Designing a Minibinder for a DUF4440 Domain-Containing Protein

A proline, its side chain closed into a small nonpolar ring, sits just past the end of a β-strand in a DUF4440 domain-containing protein from Xanthomonadales. It marks one end of the target site, a surface of strands and loops approached here by a 76-residue helical minibinder. All structures and binding outcomes that follow come from computational prediction, not from measurement.

Target sequence: MTRLRTLGRLLLLGLLVAVSACTRGGDEQRLRAALEDMHTAIEQRRPGDFIDFVAEDFTGAEGTLDRAALHNLLRGQVLRNERIDVVLGPADIQIQGDRATVSVTATLAGGSGGWLPERGAVYAITSGWRRDGGDWRCVNAQWRQSL

Starting binder sequence: SRLEDEFDYFKRVFRKLRKNPDDRDRNERIFDHAFREFLEYIEDVLEDEDVSDEIFREALKYRKEAIRLRRIFRAQ

Predicted complex (target, then binder):
């Protein structure tokens, strides 16, 4: 009888650990997938697909840019550039409950100019994210030109 | 590993710049920046006494490969 109860407790503890690991790993996996999909959307010249990951209340560039302005900025870059080549460095993802911070470096290797009005080539990007109903959406972003 | 991811990032920058030769001066500045940043990361890895022998050997290999890619890039 003691062995059966001990096995039951060990299986339950193993299940609790597995659930916790899957839940946290699931959120990080979803964020990395969102970043990959946004990257693909830009290189495929589909700004609408990129904007689907941006929250309605998004603010960027220290509050000077909203979601609609970001969307129009991306549409303008697609119209100006026949090819858009962006290389993303390793993403640093820190998750706290239903919020996350993502830091990544982006190199704009093509398209004759910068993606941003500053026309830079390399940007350090920090963004804030919120989970809404299982979907992660970007709620803020700021960037600093490194080159 | 982070080392592999940083080297992959450097290689992807190299490959993208080779595909887009239209602005030679811009591409050279981007490559030089990426090369410097990667080598600084490699120096940090090689100076870290806590890294495994495997990571240390990989860092030496990637440093050599990055220097080789720079020669290829500048030969264009």
């Amino acid at each position: 009888m003691t062995r059966l109860r001990t096995l039951g407790r060990l299986l339950l503890l193993g299940l609790l650990v597995a659930v916790s690991a899957c839940t946290r790993g699931g959120d990080e996996q979803r964020l990395r997938a969102a970043l990959e999909d946004m990257h693909t959307a830009i290189e495929q010249r589909r700004p609408g697909d990129f904007i689907d990951f941006v929250a309605e209340d998004f603010t960027g560039a220290e509050g000077t840019l909203d979601r609609a302005a970001l969307h129009n900025l991306l549409r303008g870059q697609v119209l100006r550039n026949e090819r858009i080549d962006v290389v993303l460095g390793p993403a640093d993802i820190q998750i706290q409950g239903d919020r996350a911070t993502v830091s990544v470096t982006a190199t704009l290797a093509g398209g004759s100019g910068g993606w941003l009005p500053e026309r830079g080539a390399v940007y350090a990007i920090t963004s804030g994210w919120r989970r809404d109903g299982g979907d992660w959406r970007c709620v803020n972003a700021q960037w600093r030109q490194s080159l | 590993s982070r080392l592999e991811d940083e080297f992959d990032y450097f290689k992807r920058v190299f490959r993208k710049l080779r595909k887009n030769p239209d602005d030679r001066d811009r591409n050279e500045r981007i490559f030089d920046h990426a090369f410097r940043e990667f080598l600084e990361y490699i120096e940090d890895v090689l100076e870290d006494e806590d890294v495994s022998d495997e990571i240390f050997r990989e860092a030496l290999k990637y440093r050599k490969e990055a220097i080789r890619l720079r020669r290829i890039f500048r030969a264009q």

In the starting design, binder helix 1 runs from that proline, target P90, past V87 and T107 to D85 and A109. Binder helix 2 meets target L108, A121, V122, S146 and L147. Every mutation is in the binder, and each mutant is made from the best design so far and compared with it.

Mutant 1. With R26A, the binder's predicted hold on the target is looser than that of the starting design. Binder R26, in helix 2, donates a hydrogen bond to the backbone of target L108. Alanine has neither the reach nor a side-chain donor, and it makes no lasting contact. Binder N20 gains a hydrogen bond to target D85, but this apparently does not make up for the arginine.

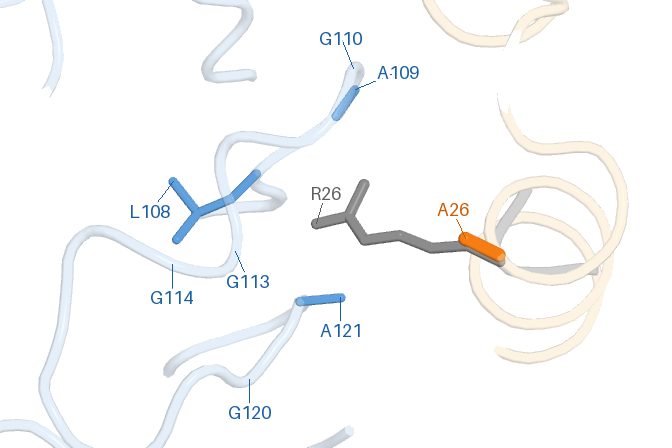
R26A near target L108, A109, G120 and A121, with the old side chain in gray, the new one in orange and target residues in blue. These views use one predicted model apiece and draw its polar contacts as dashes; only those that persist from model to model count as bonds in the text.

Mutant 2. The predicted effect of P21K on binding is neutral. Position 21 lies in the loop after binder helix 1, where neither proline nor lysine engages the target. The starting design is retained.

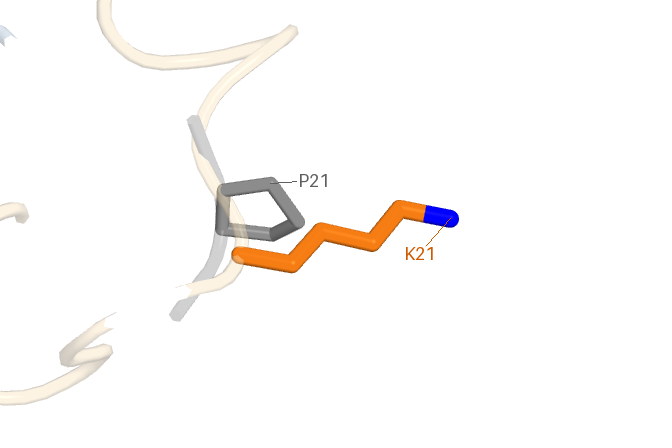
P21K, with no target residue close enough to be drawn.

Mutant 3. For E6Q, modelled binding is essentially unaffected. Glutamate and glutamine both rest against target P90 from helix 1, so the contact probably depends on their similar shape more than on charge. Binder N20 again bonds to target D85, and the mutation is not kept.

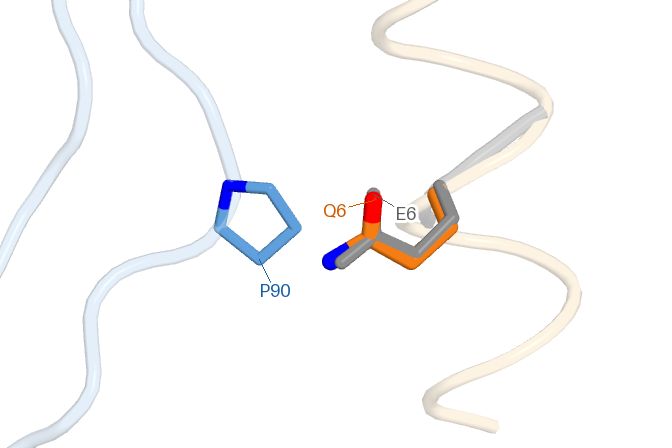
E6Q beside target P90.

Mutant 4. The computed effect of D5S, K16R and H33T together is a large reduction in binding. In helix 1, serine keeps the contact of D5 with target P90, and arginine keeps the salt bridges of K16 to target E43 and D85, along with its packing against D85 and V87. The clearest change is in helix 2, where the H33 ring lies against target V122, S146 and L147, but the shorter threonine only grazes V122 and L147. That loss is a plausible cause, although the three mutations are not separated.

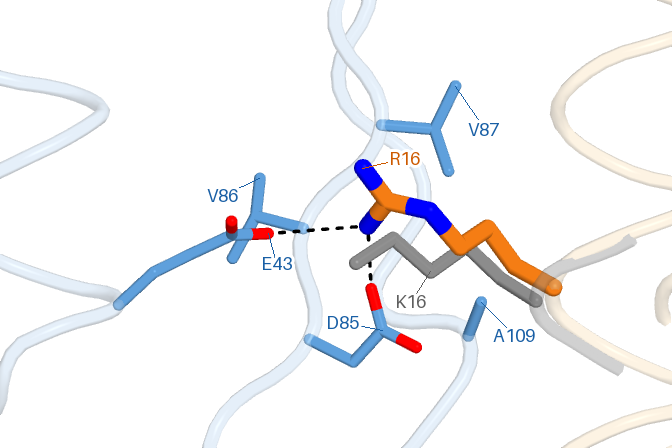
K16R among target E43, D85, V87 and A109.

Mutant 5. The combination of K16A, L17E and K19M is predicted to reduce affinity sharply, and the model cannot place the binder reliably. All three lie toward the end of helix 1. In the starting design, K16 pairs with target E43 and D85 and covers V87, L17 touches target A109, and K19 has no regular partner. Alanine removes most of the side chain at 16, while glutamate brings a charge to a nonpolar contact near acidic target residues. Either could be costly, but without a dependable structure this remains conjecture.

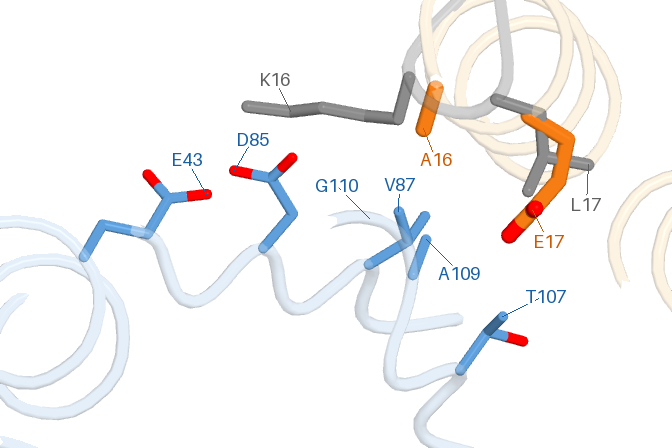
K16A and L17E near target E43, D85, V87 and A109.

Mutant 6. For V13Y, K16N and R26Y, the calculation gives much weaker binding, again with no trustworthy arrangement of the complex. Binder V13 fits against target V87 and T107, where tyrosine may be too bulky. Asparagine is shorter than K16 and offers neither its charge nor its hydrocarbon stem, and tyrosine at 26 may be unable to reproduce the arginine's bond to the target L108 backbone. The loss cannot be assigned to any one of them.

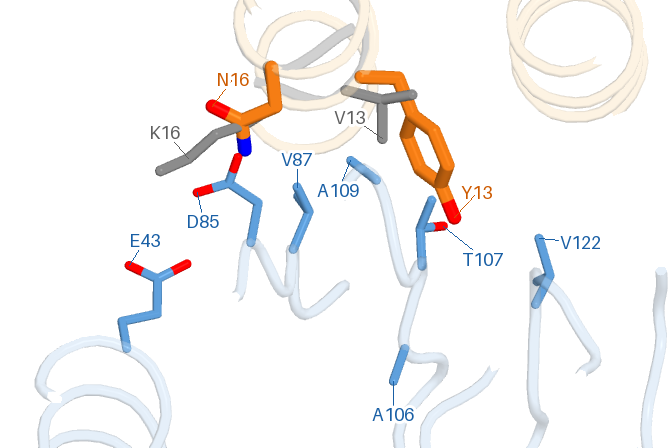
K16N and V13Y, laid onto the earlier design's pose, near target E43, D85, V87, T107 and A109.

Mutant 7. With Y9F, R29E and H33Y, the predicted hold on the target is firmer. In helix 1, F9 gives up the tyrosine's hydrogen bond to target T107 but still covers V87, L88, G89, P90 and T105, suggesting that the ring matters more than the hydroxyl. In helix 2, E29 only brushes target L147, as the arginine did, and Y33 lies against target V122 and L147 without the histidine's contact to S146. A larger aromatic ring may suit this nonpolar pair.

Nearby contacts also rearrange. Binder R26 leaves target L108 and now lies along R119, G120 and L147, hydrogen bonding to the backbones of the last two. This brings it close to the like charge of target R119, which in turn forms a salt bridge with binder D23. Binder I30 leaves target A121, and binder N20 trades its bond to target R83 for packing against A109. No single mutation can be credited, and all three are carried forward in the best design so far.

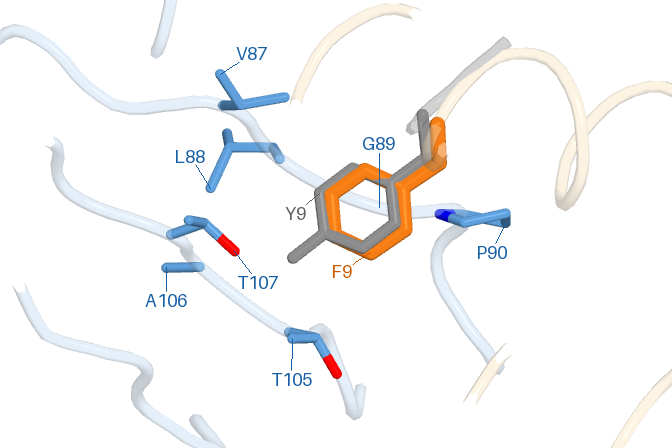
Y9F against target V87, L88, G89, P90, T105 and T107.

Mutant 8. The predicted effect of Y33R is strongly detrimental, leaving the binder's position on the target uncertain. The mutation replaces the ring that covers target V122 and L147 with a flexible, charged side chain. Since it is the only change, position 33 clearly matters to the prediction, probably because these nonpolar neighbors favor an aromatic face.

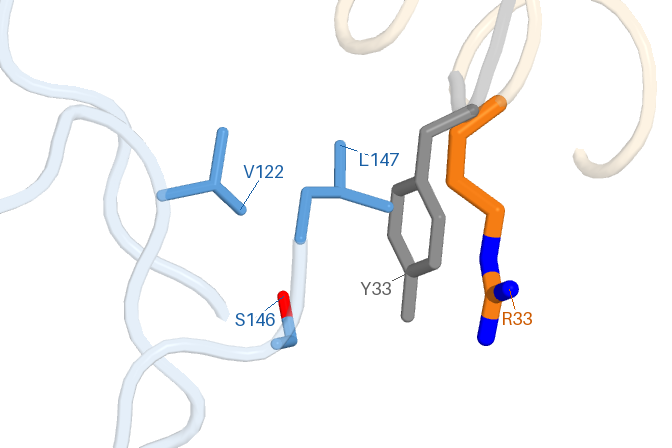
Y33R beside target V122, S146 and L147.

Mutant 9. When P21K is made in mutant 7, modelled binding is about the same. The loop position still makes no persistent contact with either side chain. Neighboring binder N20 gains a hydrogen bond to the backbone of target G110 without evident benefit, and the proline stays.

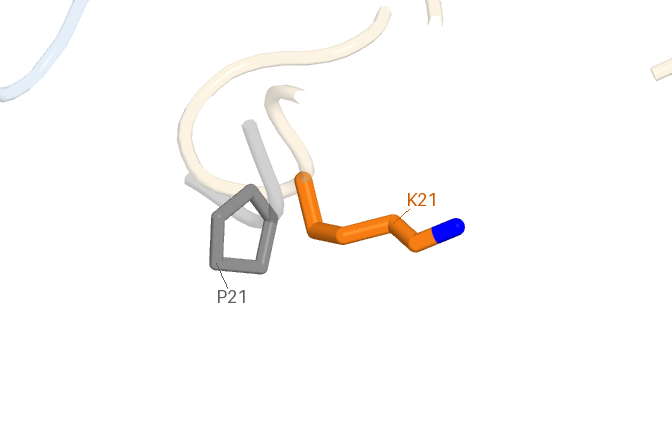
P21K, with no target residue within drawing range.

Mutant 10. The computed effect of V13I, R26M and Y33H, judged against the best design so far, is a large reduction in binding. I13 keeps the valine's contacts with target V87 and T107, and H33 still meets target V122 and L147, though with a smaller ring. Methionine at 26, however, cannot donate the arginine's hydrogen bonds to the backbones of target G120 and L147, and it only skims R119 and A121. Binder I30 also shifts from target G120 to A121. Losing R26 is a likely contributor, in line with mutant 1, but the histidine may share the cost.

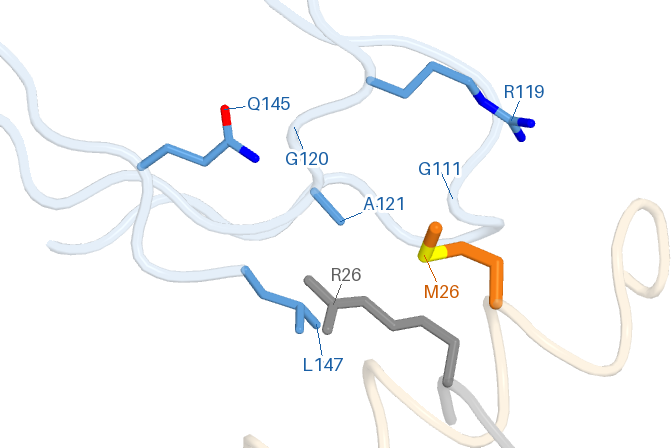
R26M near target R119, G120, A121 and L147.

Mutant 11. Together, V13I, K19A and E40K are predicted to preserve affinity. Isoleucine again touches target V87 and T107, while positions 19 in helix 1 and 40 in helix 2 stay clear of the target before and after. Binder R2 gains a salt bridge to target D92, and binder N20 loses its packing against target A109. The extra carbon at 13 appears to be tolerated, but none of these mutations is kept.

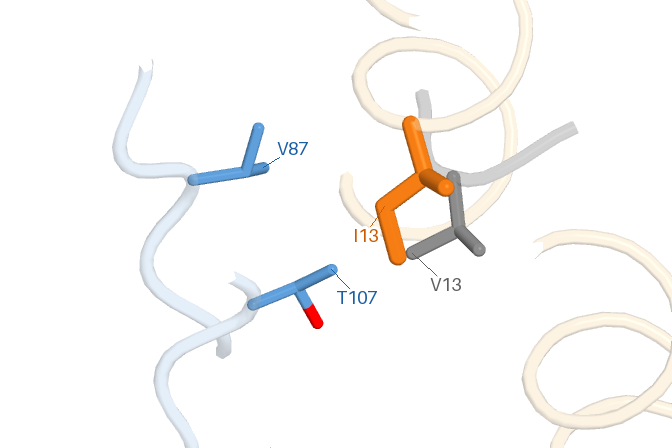
V13I against target V87 and T107.

Mutant 12. For K16I, the calculation gives tighter binding. In mutant 7, the lysine forms a salt bridge with target D85 and leans on V87 and A109. Isoleucine gives up the charge pair and packs against D85, V86, V87 and A109. A branched hydrophobic side chain probably covers this patch better, and an exposed salt bridge may be worth little when its partners can interact with water instead. Elsewhere, binder R2 pairs with target D92, while binder V13 and L17 lose contact with target V87 and A109, respectively. K16I is carried forward, making this the best design so far.

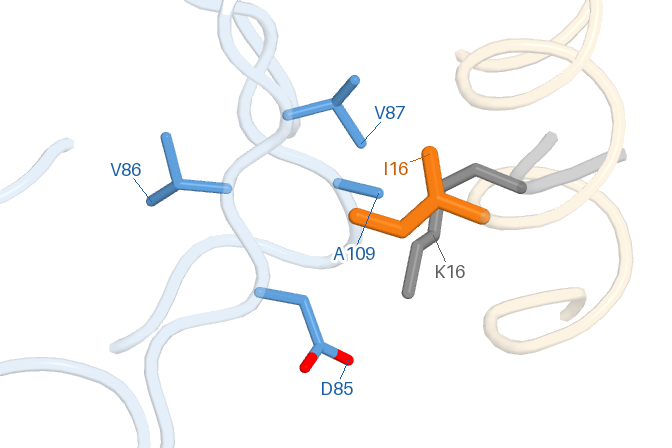
K16I against target D85, V86, V87 and A109.

Mutant 13. With N27A, the predicted hold on the target is looser. Neither residue at this helix 2 position contacts the target consistently. Binder V13 and L17 regain their lost contacts, and binder N20 slips off target A109. These small shifts do not explain the result, though an indirect effect on the binder's shape is possible.

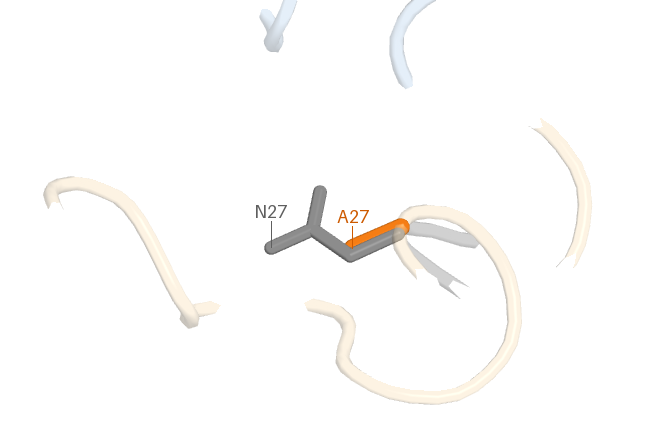
N27A, with no target residue near enough to be shown.

Mutant 14. The predicted effect of V13I, I16K and R24K is detrimental. K16 forms salt bridges with target E43 and D85 but lacks the isoleucine's contacts with V86 and A109. I13 reaches target V87 as well as T107, and position 24 in helix 2 remains off the interface. Binder R26 returns to the target L108 backbone, and both it and binder D23 lose their hold on target R119. The result agrees with mutant 12 in favoring packing over charge at 16, although the other mutations may contribute.

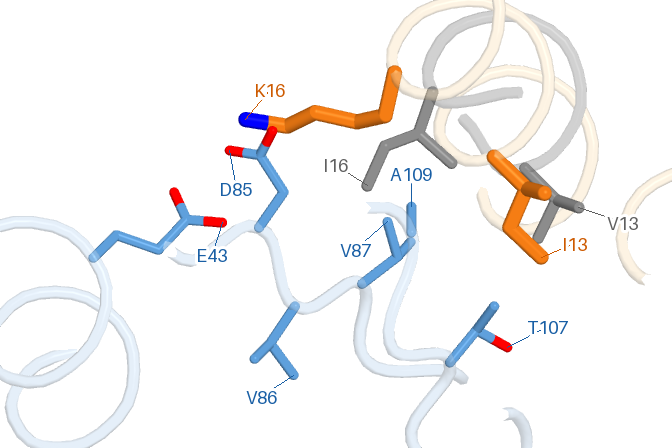
I16K and V13I near target E43, D85, V86, V87, T107 and A109.

Mutant 15. With V13I, N27A and V51A, modelled binding suffers. I13 adds a contact with target V87, while position 27 and loop position 51 have no target partners before or after. As in mutant 13, binder L17 replaces N20 against target A109. N27A is unfavorable on its own and could account for the decline.

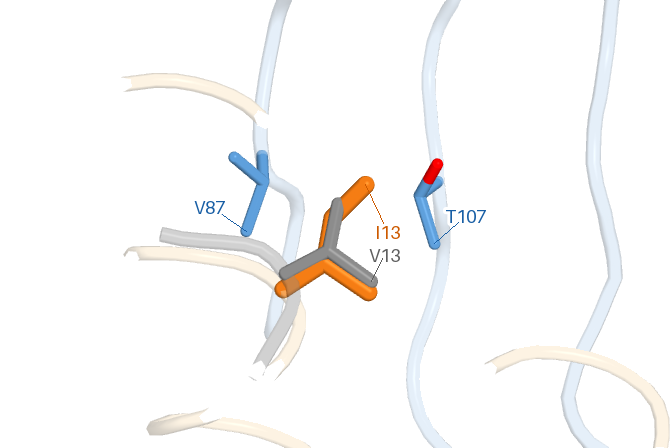
V13I beside target V87 and T107.

Mutant 16. The computed effect of D53G on binding is neutral. This helix 3 position is away from the interface with either residue. Binder N20 picks up a hydrogen bond to target R83 with no clear gain, and the aspartate is retained.

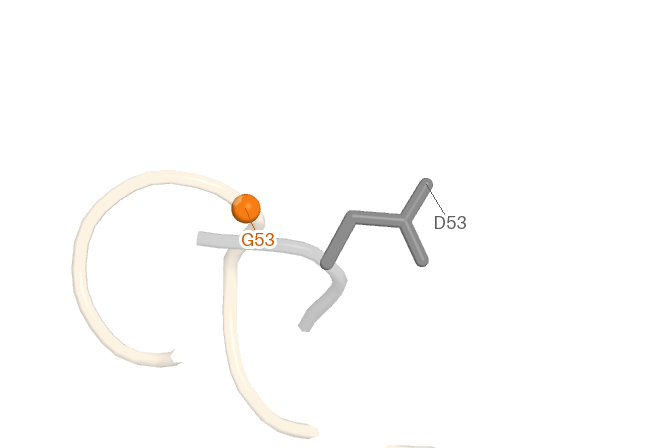
D53G, with no target residue close enough to be drawn.

Mutant 17. R70Q is predicted to leave affinity about where it was. Neither arginine nor glutamine reaches the target from this position in helix 3, so removing the charge has little apparent consequence. The mutation is not kept.

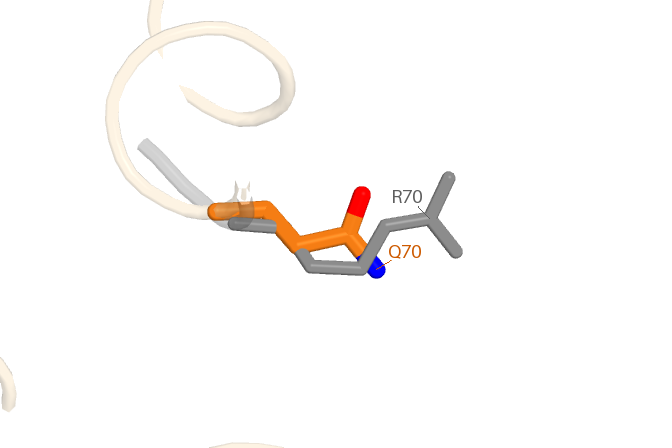
R70Q, with no target residue within drawing range.

The best design overall is mutant 12, which carries Y9F, K16I, R29E and H33Y. It is predicted to bind far better than the starting design, and its interface is modelled with confidence.

Final binder sequence: SRLEDEFDFFKRVFRILRKNPDDRDRNEEIFDYAFREFLEYIEDVLEDEDVSDEIFREALKYRKEAIRLRRIFRAQ

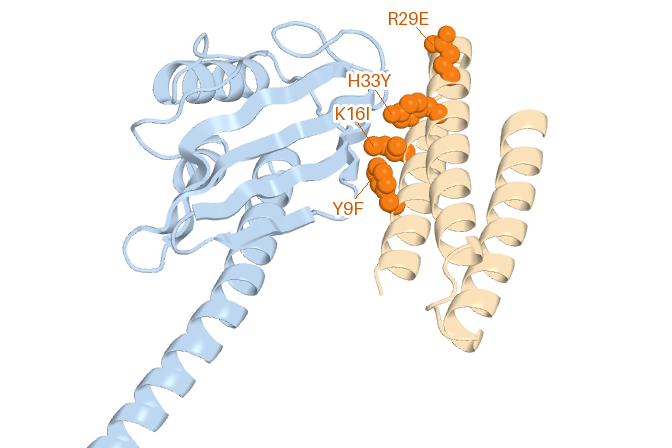
The final complex, with the target in pale blue, the binder in pale orange and the side chains that differ from the start as orange spheres.

Along binder helix 1, the predictions favor nonpolar coverage of the target's strands. This means an aromatic ring at 9 over target V87 through P90 and T105, a compact aliphatic residue at 13 against T107, and isoleucine at 16 across D85, V86, V87 and A109. The preference at 16 is supported by a single mutation, whereas the benefit of F9, E29 and Y33 is seen only as a group. Binder R2, D5 and E6 surround target P90, and R12 bonds to the backbone of target L88.

Along helix 2, the predictions favor arginine at 26, long enough to donate hydrogen bonds to the target backbone at G120 and L147, and an aromatic ring at 33 over target V122 and L147. Binder I30 packs between them against target G120 and L147, and D23 in the preceding loop pairs with target R119. The changes to avoid are removing R26, placing arginine at 33 and replacing N27 with alanine, even though N27 has no regular target contact. Tyrosine at 13, alanine or asparagine at 16, glutamate at 17 and threonine at 33 are also suspect, but appear only in combinations. The substitutions tried at 6, 21, 53 and 70 make little predicted difference.